# Tuning a nanobody against a Nitratiruptor nucleotidyltransferase

The target was a nucleotidyltransferase from an unclassified Nitratiruptor, possibly just one domain of it. The site was a largely helical surface with neighbouring loops. Nobody measured binding here: every structure and outcome was computed.

Target: MLAKRLKHYFYEADIHIGKIQRAKKVLKEVMPLKSLKLEEKYLDKLDILAFRFAKLQDLLGEKIFRNILEYSGYPVDGKRFVEILAELEKEKFLDVDSWIELRKYRNFLAHEYPHEEELRIEAINFIFENSDYLTEITKKLEKYYHEIESSGN

Starting nanobody: QVQLVESGGGLVQAGGSLRLSCAASGFTLRFGIMYWYRQAPGKEREWVAAILASAGDTRYADSVKGRFTISRDNAKNTVYLQMNSLKPEDTAVYYCNVVLPGAVGGPESYWGQGTQVTVSA

The predicted pose of the binder on its target:
């Protein structure tokens, strides 16, 4: 059932947001990074940040986006992901170019690229500065979910 | 698409100054590594300077340290190379380069067309 499924996805998203925010609170002391030569406590928080950012973006893109549009009455069957993003942008939930740019940095951090230490530093700083955008998208969609529930119940 | 456009090249006497600009477009969030390279006739392209956008960390080739300054204006998405105390050996085509995560997440490099700098004795 869409409503119950979405409720679970938003609960899961809030867990990722909480982990991201707690990691950022510690990392704030060393941002922006100029080097990866850091104490273990900061390296651990970088891993949490990168992992939870990726999980939140995947949850949004693979589960929440399509399901929230279907719940609102938008026909999602047969739609490609770019069409799903375009509809969300039309409804003012996100900016497609920003979403795509965030995904590129997330994908870079998910892989090992030898000899790209400087770009890795930039990608970490980027994710730190821009992780709130995923939170904003999540909160907008969660508010919309509750609005649909209150109007249809 | 990423685009880089250099400007500010020209002819200058030794001891003079020039400021190169590299206007970047095609990316929304302004993080990445910006470089200046140069290539003199008959020589290999060589690295000159780098700037990390987020931290403002700058790096220079030994041949230009103390004479050249790289800087970035994030609001304009533009990188500058201030070149002072120019020498005839600085004569080259200067190229702007950016390295960003690409479509599949791997590092991708984008180049401008170059701008000619000529330093007369």
């Amino acid at each position: 059932m869409l409503a119950k499924r979405l409720k679970h996805y938003f609960y899961e998203a809030d867990i990722h947001i909480g982990k991201i925010q707690r990691a950022k609170k510690v990392l704030k002391e060393v941002m922006p990074l100029k080097s990866l030569k850091l104490e273990e406590k900061y390296l651990d928080k970088l891993d949490i940040l990168a992992f939870r950012f990726a999980k939140l973006q995947d949850l949004l893109g693979e589960k929440i986006f399509r399901n929230i549009l279907e719940y609102s009455g938008y026909p999602v069957d047969g739609k490609r992901f770019v069409e799903i993003l375009a509809e969300l942008e039309k409804e003012k939930f996100l900016d497609v170019d920003s979403w795509i740019e965030l995904r590129k940095y997330r994908n870079f951090l998910a892989h090992e690229y030898p000899h790209e230490e400087e770009l890795r530093i930039e990608a970490i700083n980027f994710i730190f500065e821009n992780s709130d955008y995923l939170t904003e998208i999540t909160k907008k969609l969660e508010k919309y979910y509750h609005e649909i529930e209150s109007s249809g119940n | 698409q990423v685009q880089l456009v250099e400007s500010g090249g020209g002819l200058v006497q030794a001891g003079g100054s020039l400021r190169l600009s590299c206007a970047a477009s095609g990316f929304t969030l302004r993080f990445g590594i910006m470089y200046w390279y140069r290539q003199a006739p008959g020589k290999e392209r060589e690295w000159v300077a780098a700037i990390l956008a987020s931290a403002g960390d700058t790096r220079y080739a030994d041949s230009v340290k103390g004479r050249f300054t790289i800087s970035r204006d994030n609001a304009k998405n533009t990188v500058y190379l201030q070149m002072n105390s120019l020498k005839p050996e600085d004569t080259a085509v200067y190229y702007c380069n950016v390295v960003l995560p690409g479509a599949v997440g791997g590092p991708e490099s984008y180049w401008g067309q170059g701008t000619q700098v000529t330093v007369s004795a």

Numbering runs sequentially along each chain, without an antibody scheme. Changes were always to the nanobody, and the residues it contacted belong to the target.

## Round 1: F to A at position 31, I to L at 33, G to N at 105, P to F at 107

F31 lay against target Y105, N125, F126 and E129, and I33 against E118 and L119. In CDR3, G105 grazed the surface and P107 met F108, Y113 and E116. With these changes, predicted engagement was far worse than at the start, with no reliable placement. Losing the ring at 31 may have contributed.

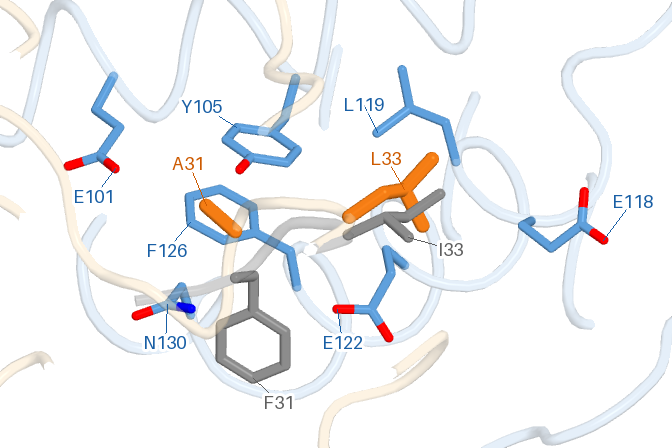
Changes at 31 and 33 overlaid on the earlier pose near target F126 and L119, with old side chains gray, new ones orange and target residues blue. These views use one predicted model apiece and draw its polar contacts as dashes; the text counts only contacts that most of the models share.

## Round 2: A to S at position 55, V to D at 104

A55 in CDR2 rested on target P32 and K34, while V104 brushed N107 and Y113. Checked in silico, the pair looked like a large upgrade and became the best design so far. S55 kept the same partners, D104 also brushed H111, and nanobody I33 gained E122. Polar side chains may suit these peripheral spots, though the contacts hardly explain so large a gain.

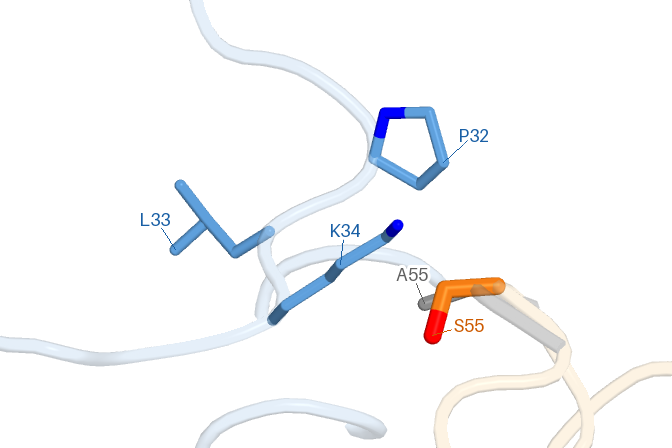
A to S at position 55, beside target P32, L33 and K34.

## Round 3: L to S at position 52, G to Q at 105, G to W at 106, P to N at 107

Consider this set: L52 covered target E118, I121 and E122, G105 hardly touched, G106's backbone hydrogen-bonded to Y113, and P107 sat beside that tyrosine. Predicted affinity fell far below the best design so far, and docking was uncertain. Replacing glycines and proline together probably disturbed CDR3's shape.

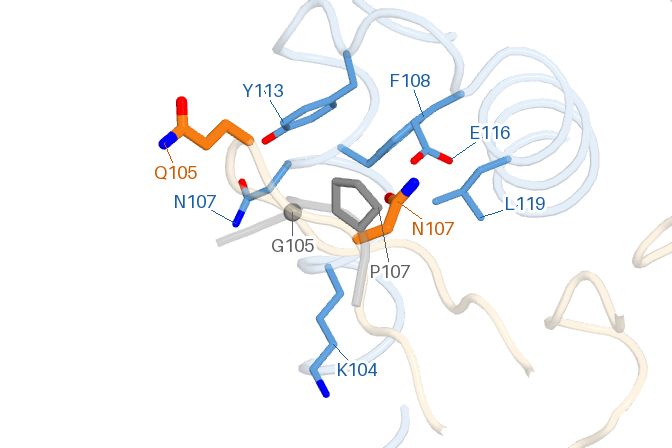
Changes at 105 and 107 overlaid on the earlier pose near target F108 and Y113.

## Round 4: F to I at position 31, D to N at 104

F31 now contacted target N125, F126 and E129, and D104 only skimmed the surface. With both replaced, modelled engagement was worse than for the best design so far. N104 skimmed the same residues, but I31 met Y105 and F126 instead. Nanobody R30 lost a salt bridge to E129, S55 left K34, and P101 left F108. Isoleucine perhaps lacked the ring's reach.

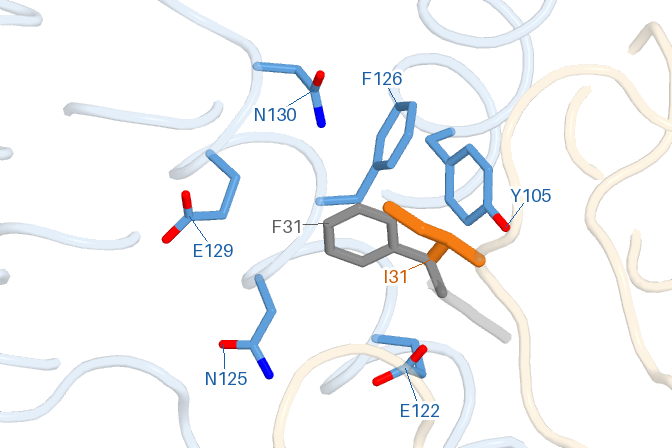
F to I at position 31, near target Y105, F126 and E129.

## Round 5: S to A at position 54, P to W at 107

S54 hydrogen-bonded to target E122 and N125, and P107 nestled against F108, Y113 and E116. Computationally this was a large downgrade, without a dependable pose. Alanine has no hydroxyl for hydrogen bonding and tryptophan could crowd the loop, so either might have been responsible.

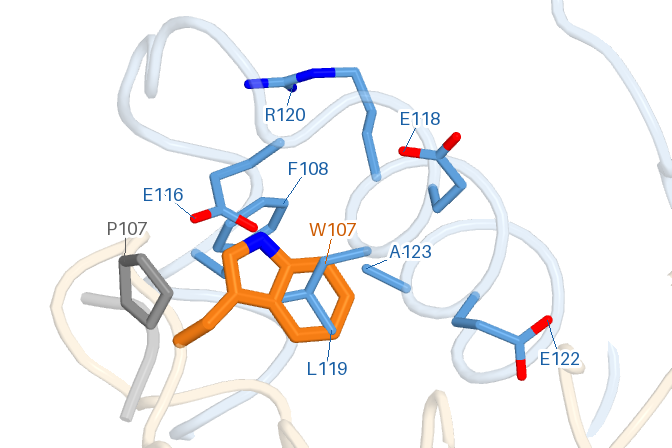
P to W at position 107, overlaid on the earlier pose near target F108 and E116.

## Round 6: F to I at position 31, L to Y at 52, S to I at 54, S to N at 55

Take F31 on target F126, L52 on I121, S54 bonded to E122 and N125, and S55 on P32. Changing them lowered predicted affinity sharply. Y52 gained a hydrogen bond to E118 and N55 one to L33's backbone, but I54 made none and R30's salt bridge disappeared. The new bonds apparently could not offset the losses.

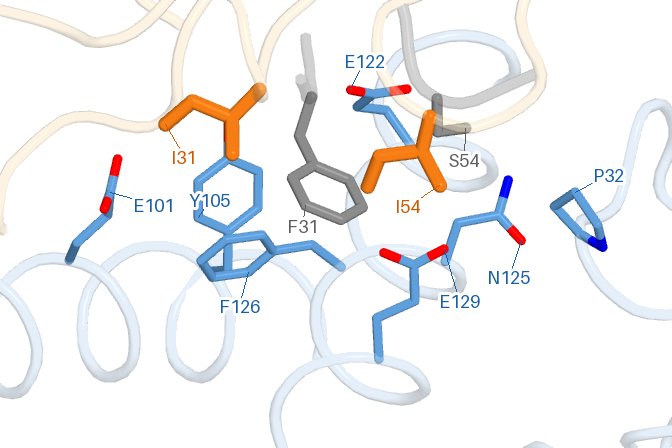
Isoleucines at 31 and 54, near target E122, N125 and F126.

## Round 7: L to Y at position 52, L to D at 100, P to E at 101, P to E at 107

L52 touched target E118, L100 grazed Y105 and L119, P101 sat among K104, Y105, F108 and L119, and P107 adjoined E116. With these changes, predicted engagement was much poorer, and no convincing complex emerged. Added acids likely suited neither the hydrophobic patch nor the nearby glutamates.

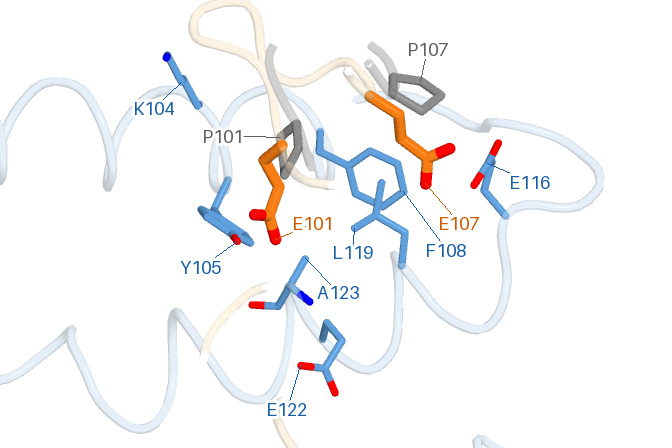
Glutamates at 101 and 107, overlaid on the earlier pose near target F108 and E116.

## Round 8: D to S at position 57, L to Y at 100

D57 leaned on target K34, and L100 made only glancing contact. In silico, this looked like a major step down. Both new residues barely reached the target. Nanobody F31 and G32 gained contact with Y105, but F31 left N125 and E129, and R30's salt bridge broke. The larger tyrosine may have shifted CDR1, or the acid near K34 was missed.

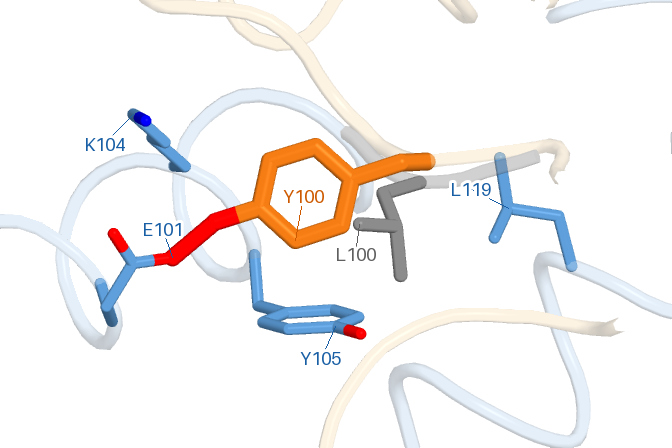
L to Y at position 100, near target K104, Y105 and L119.

## Round 9: F to I at position 31, P to L at 101

Consider replacing F31, on target F126, and P101, in the patch around Y105 and F108. Predicted affinity dropped steeply. L101 kept proline's partners, but I31 merely brushed E101 and Y105. R30's salt bridge, G32's backbone bond to E122 and S55's contact with K34 all went, suggesting a loosened grip beyond CDR3.

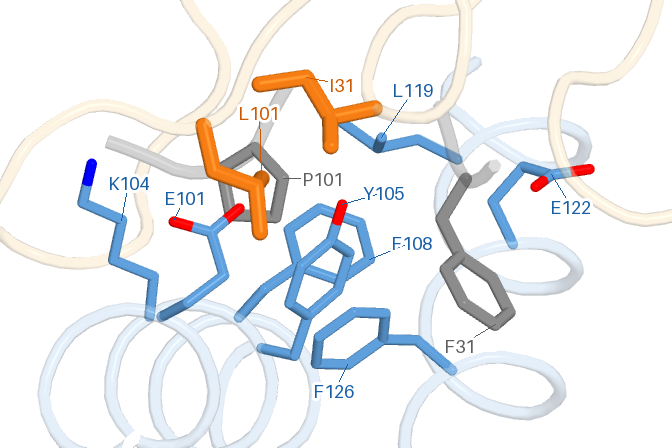
Changes at 31 and 101, near target Y105, F108 and F126.

## Round 10: F to D at position 31, A to P at 103, D to M at 104, P to T at 107

F31 lay on target F126, A103's backbone bonded to N107, D104 skimmed H111, and P107 met Y113. With these replaced, the model predicted far weaker engagement and found no trustworthy pose. Aspartate could repel E129, and proline could distort the bonded backbone.

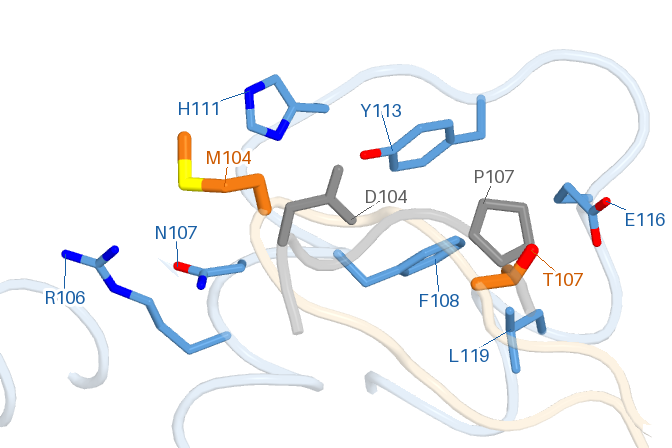
Changes at 104 and 107, overlaid on the earlier pose near target H111 and Y113.

## Round 11: I to V at position 33, S to G at 55, P to L at 101, G to N at 105

I33 contacted target E118, L119 and E122, S55 touched P32, P101 met Y105, and G105 grazed F108. The computed result was a large downgrade with an uncertain binding mode. Altered loop flexibility is plausible, but no single change could be blamed.

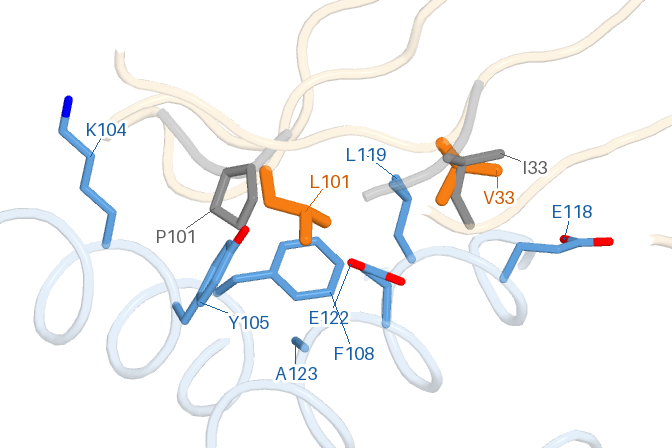
Changes at 33 and 101, near target F108, L119 and E122.

## Round 12: F to Y at position 31, D to V at 57, R to K at 59, G to W at 102

Take F31 on target F126, D57 on K34, G102 just reaching K104, and R59, which bonded to K34's backbone and formed a salt bridge with E118. Changing them left predicted affinity far lower and placement unresolved. Lysine may not span both of arginine's partners, and tryptophan may not fit at 102.

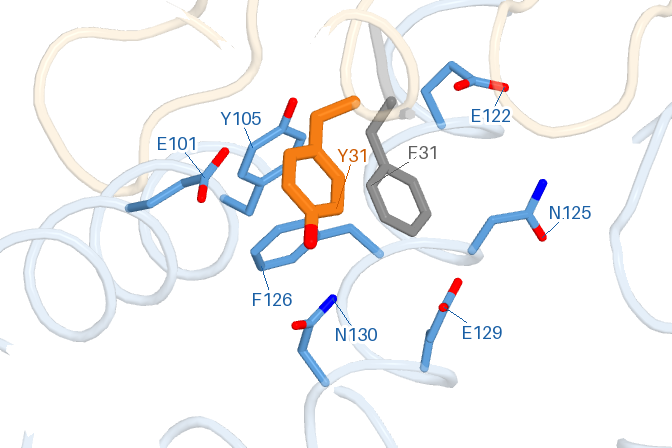
F to Y at position 31, overlaid on the earlier pose near target F126 and E129.

## Round 13: S to E at position 54, L to Y at 100, G to S at 105, G to L at 106

S54 bonded to target E122 and N125, and G106 to Y113, while L100 and G105 scarcely touched. With this set, modelled engagement was far worse, with no settled pose. Glutamate facing E122 probably caused repulsion, and losing the glycines may have strained CDR3.

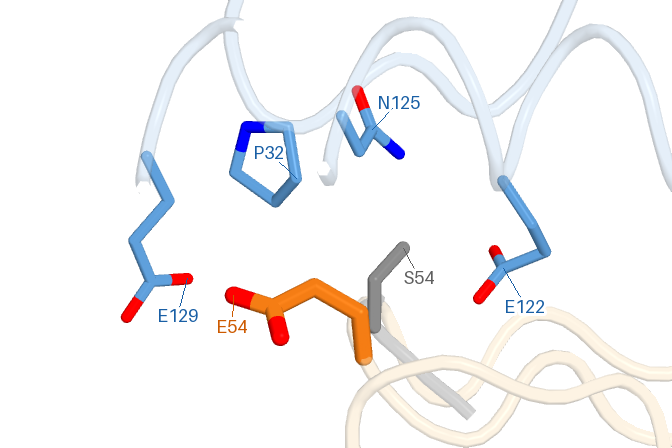
S to E at position 54, overlaid on the earlier pose near target E122 and N125.

## Round 14: I to K at position 33, S to Q at 55

I33 sat against target E118, L119 and E122, and S55 against P32 and K34. In silico, the pair looked like a heavy loss and could not be placed reliably. Despite the nearby acids, lysine may have been costly to bury, or glutamine too long.

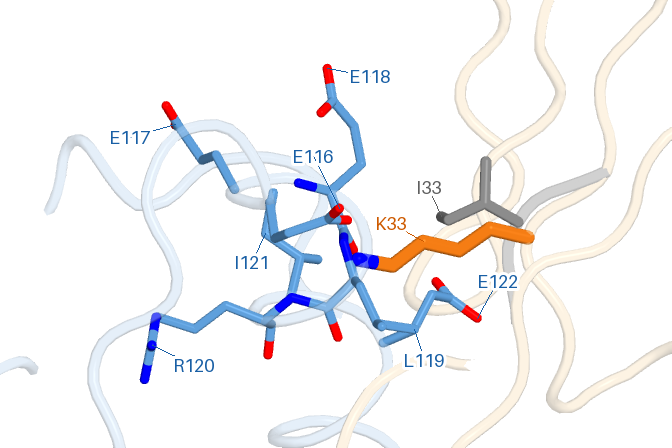
I to K at position 33, overlaid on the earlier pose near target E118 and E122.

## Round 15: F to Y at position 31, G to A at 32, I to V at 33, A to I at 103

Consider F31 on target N125, F126 and E129, I33 on E118, L119 and E122, and the backbones of G32 and A103, bonded to E122 and N107 respectively. Changing them raised predicted affinity over the best design so far, and the set was kept.

Y31 retained the ring's partners and added a backbone hydrogen bond to Y105, while I103 preserved the bond to N107. However, A32 lost its bond, V33 left L119, and nanobody P101 left F108. A better-seated CDR1 might explain the gain, though no change was isolated. Y31 and V33 had also appeared in rounds 12 and 11, so their companions may have caused those setbacks.

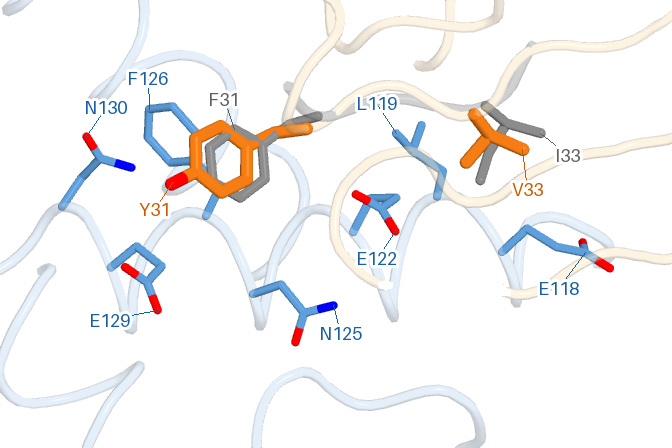
Changes at 31 and 33, near target E118, E122 and F126.

## The final design

The overall best combined rounds 2 and 15. It had a confidently modelled interface and was predicted to bind far better than the start.

Final nanobody: QVQLVESGGGLVQAGGSLRLSCAASGFTLRYAVMYWYRQAPGKEREWVAAILASSGDTRYADSVKGRFTISRDNAKNTVYLQMNSLKPEDTAVYYCNVVLPGIDGGPESYWGQGTQVTVSA

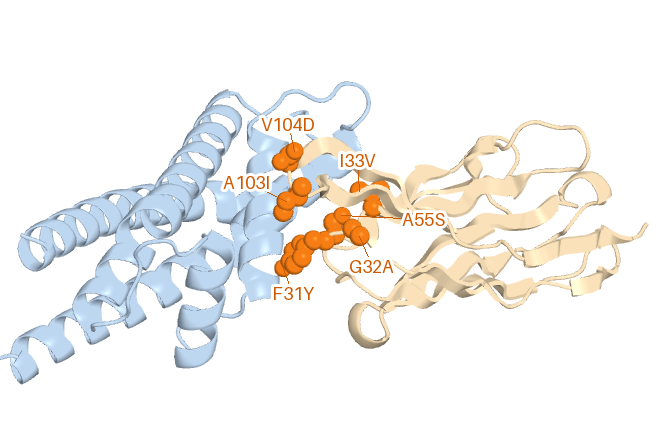
The final complex, with the target pale blue, the nanobody pale orange and changed side chains as orange spheres.

## What this target wants

The predictions favored an aromatic ring at nanobody position 31 against target N125, F126 and E129, with aliphatic residues at 33 and 52 over E118 and E122. They favored S54 hydrogen-bonding to E122 and N125, a small polar residue at 55, D57 beside K34, and R59 linking K34's backbone to E118.

In CDR3, the favored design kept P101 against target K104 and Y105, P107 against Y113 and E116, and backbone bonds from positions 103 and 106 to N107 and Y113. It also carried aspartate at 104.

Since changes always came in groups, the cautions are inferences. The predictions disfavored designs that removed the ring at 31 or the hydroxyl at 54, put charge at 33, added acids facing target glutamates, or replaced CDR3's glycines and prolines.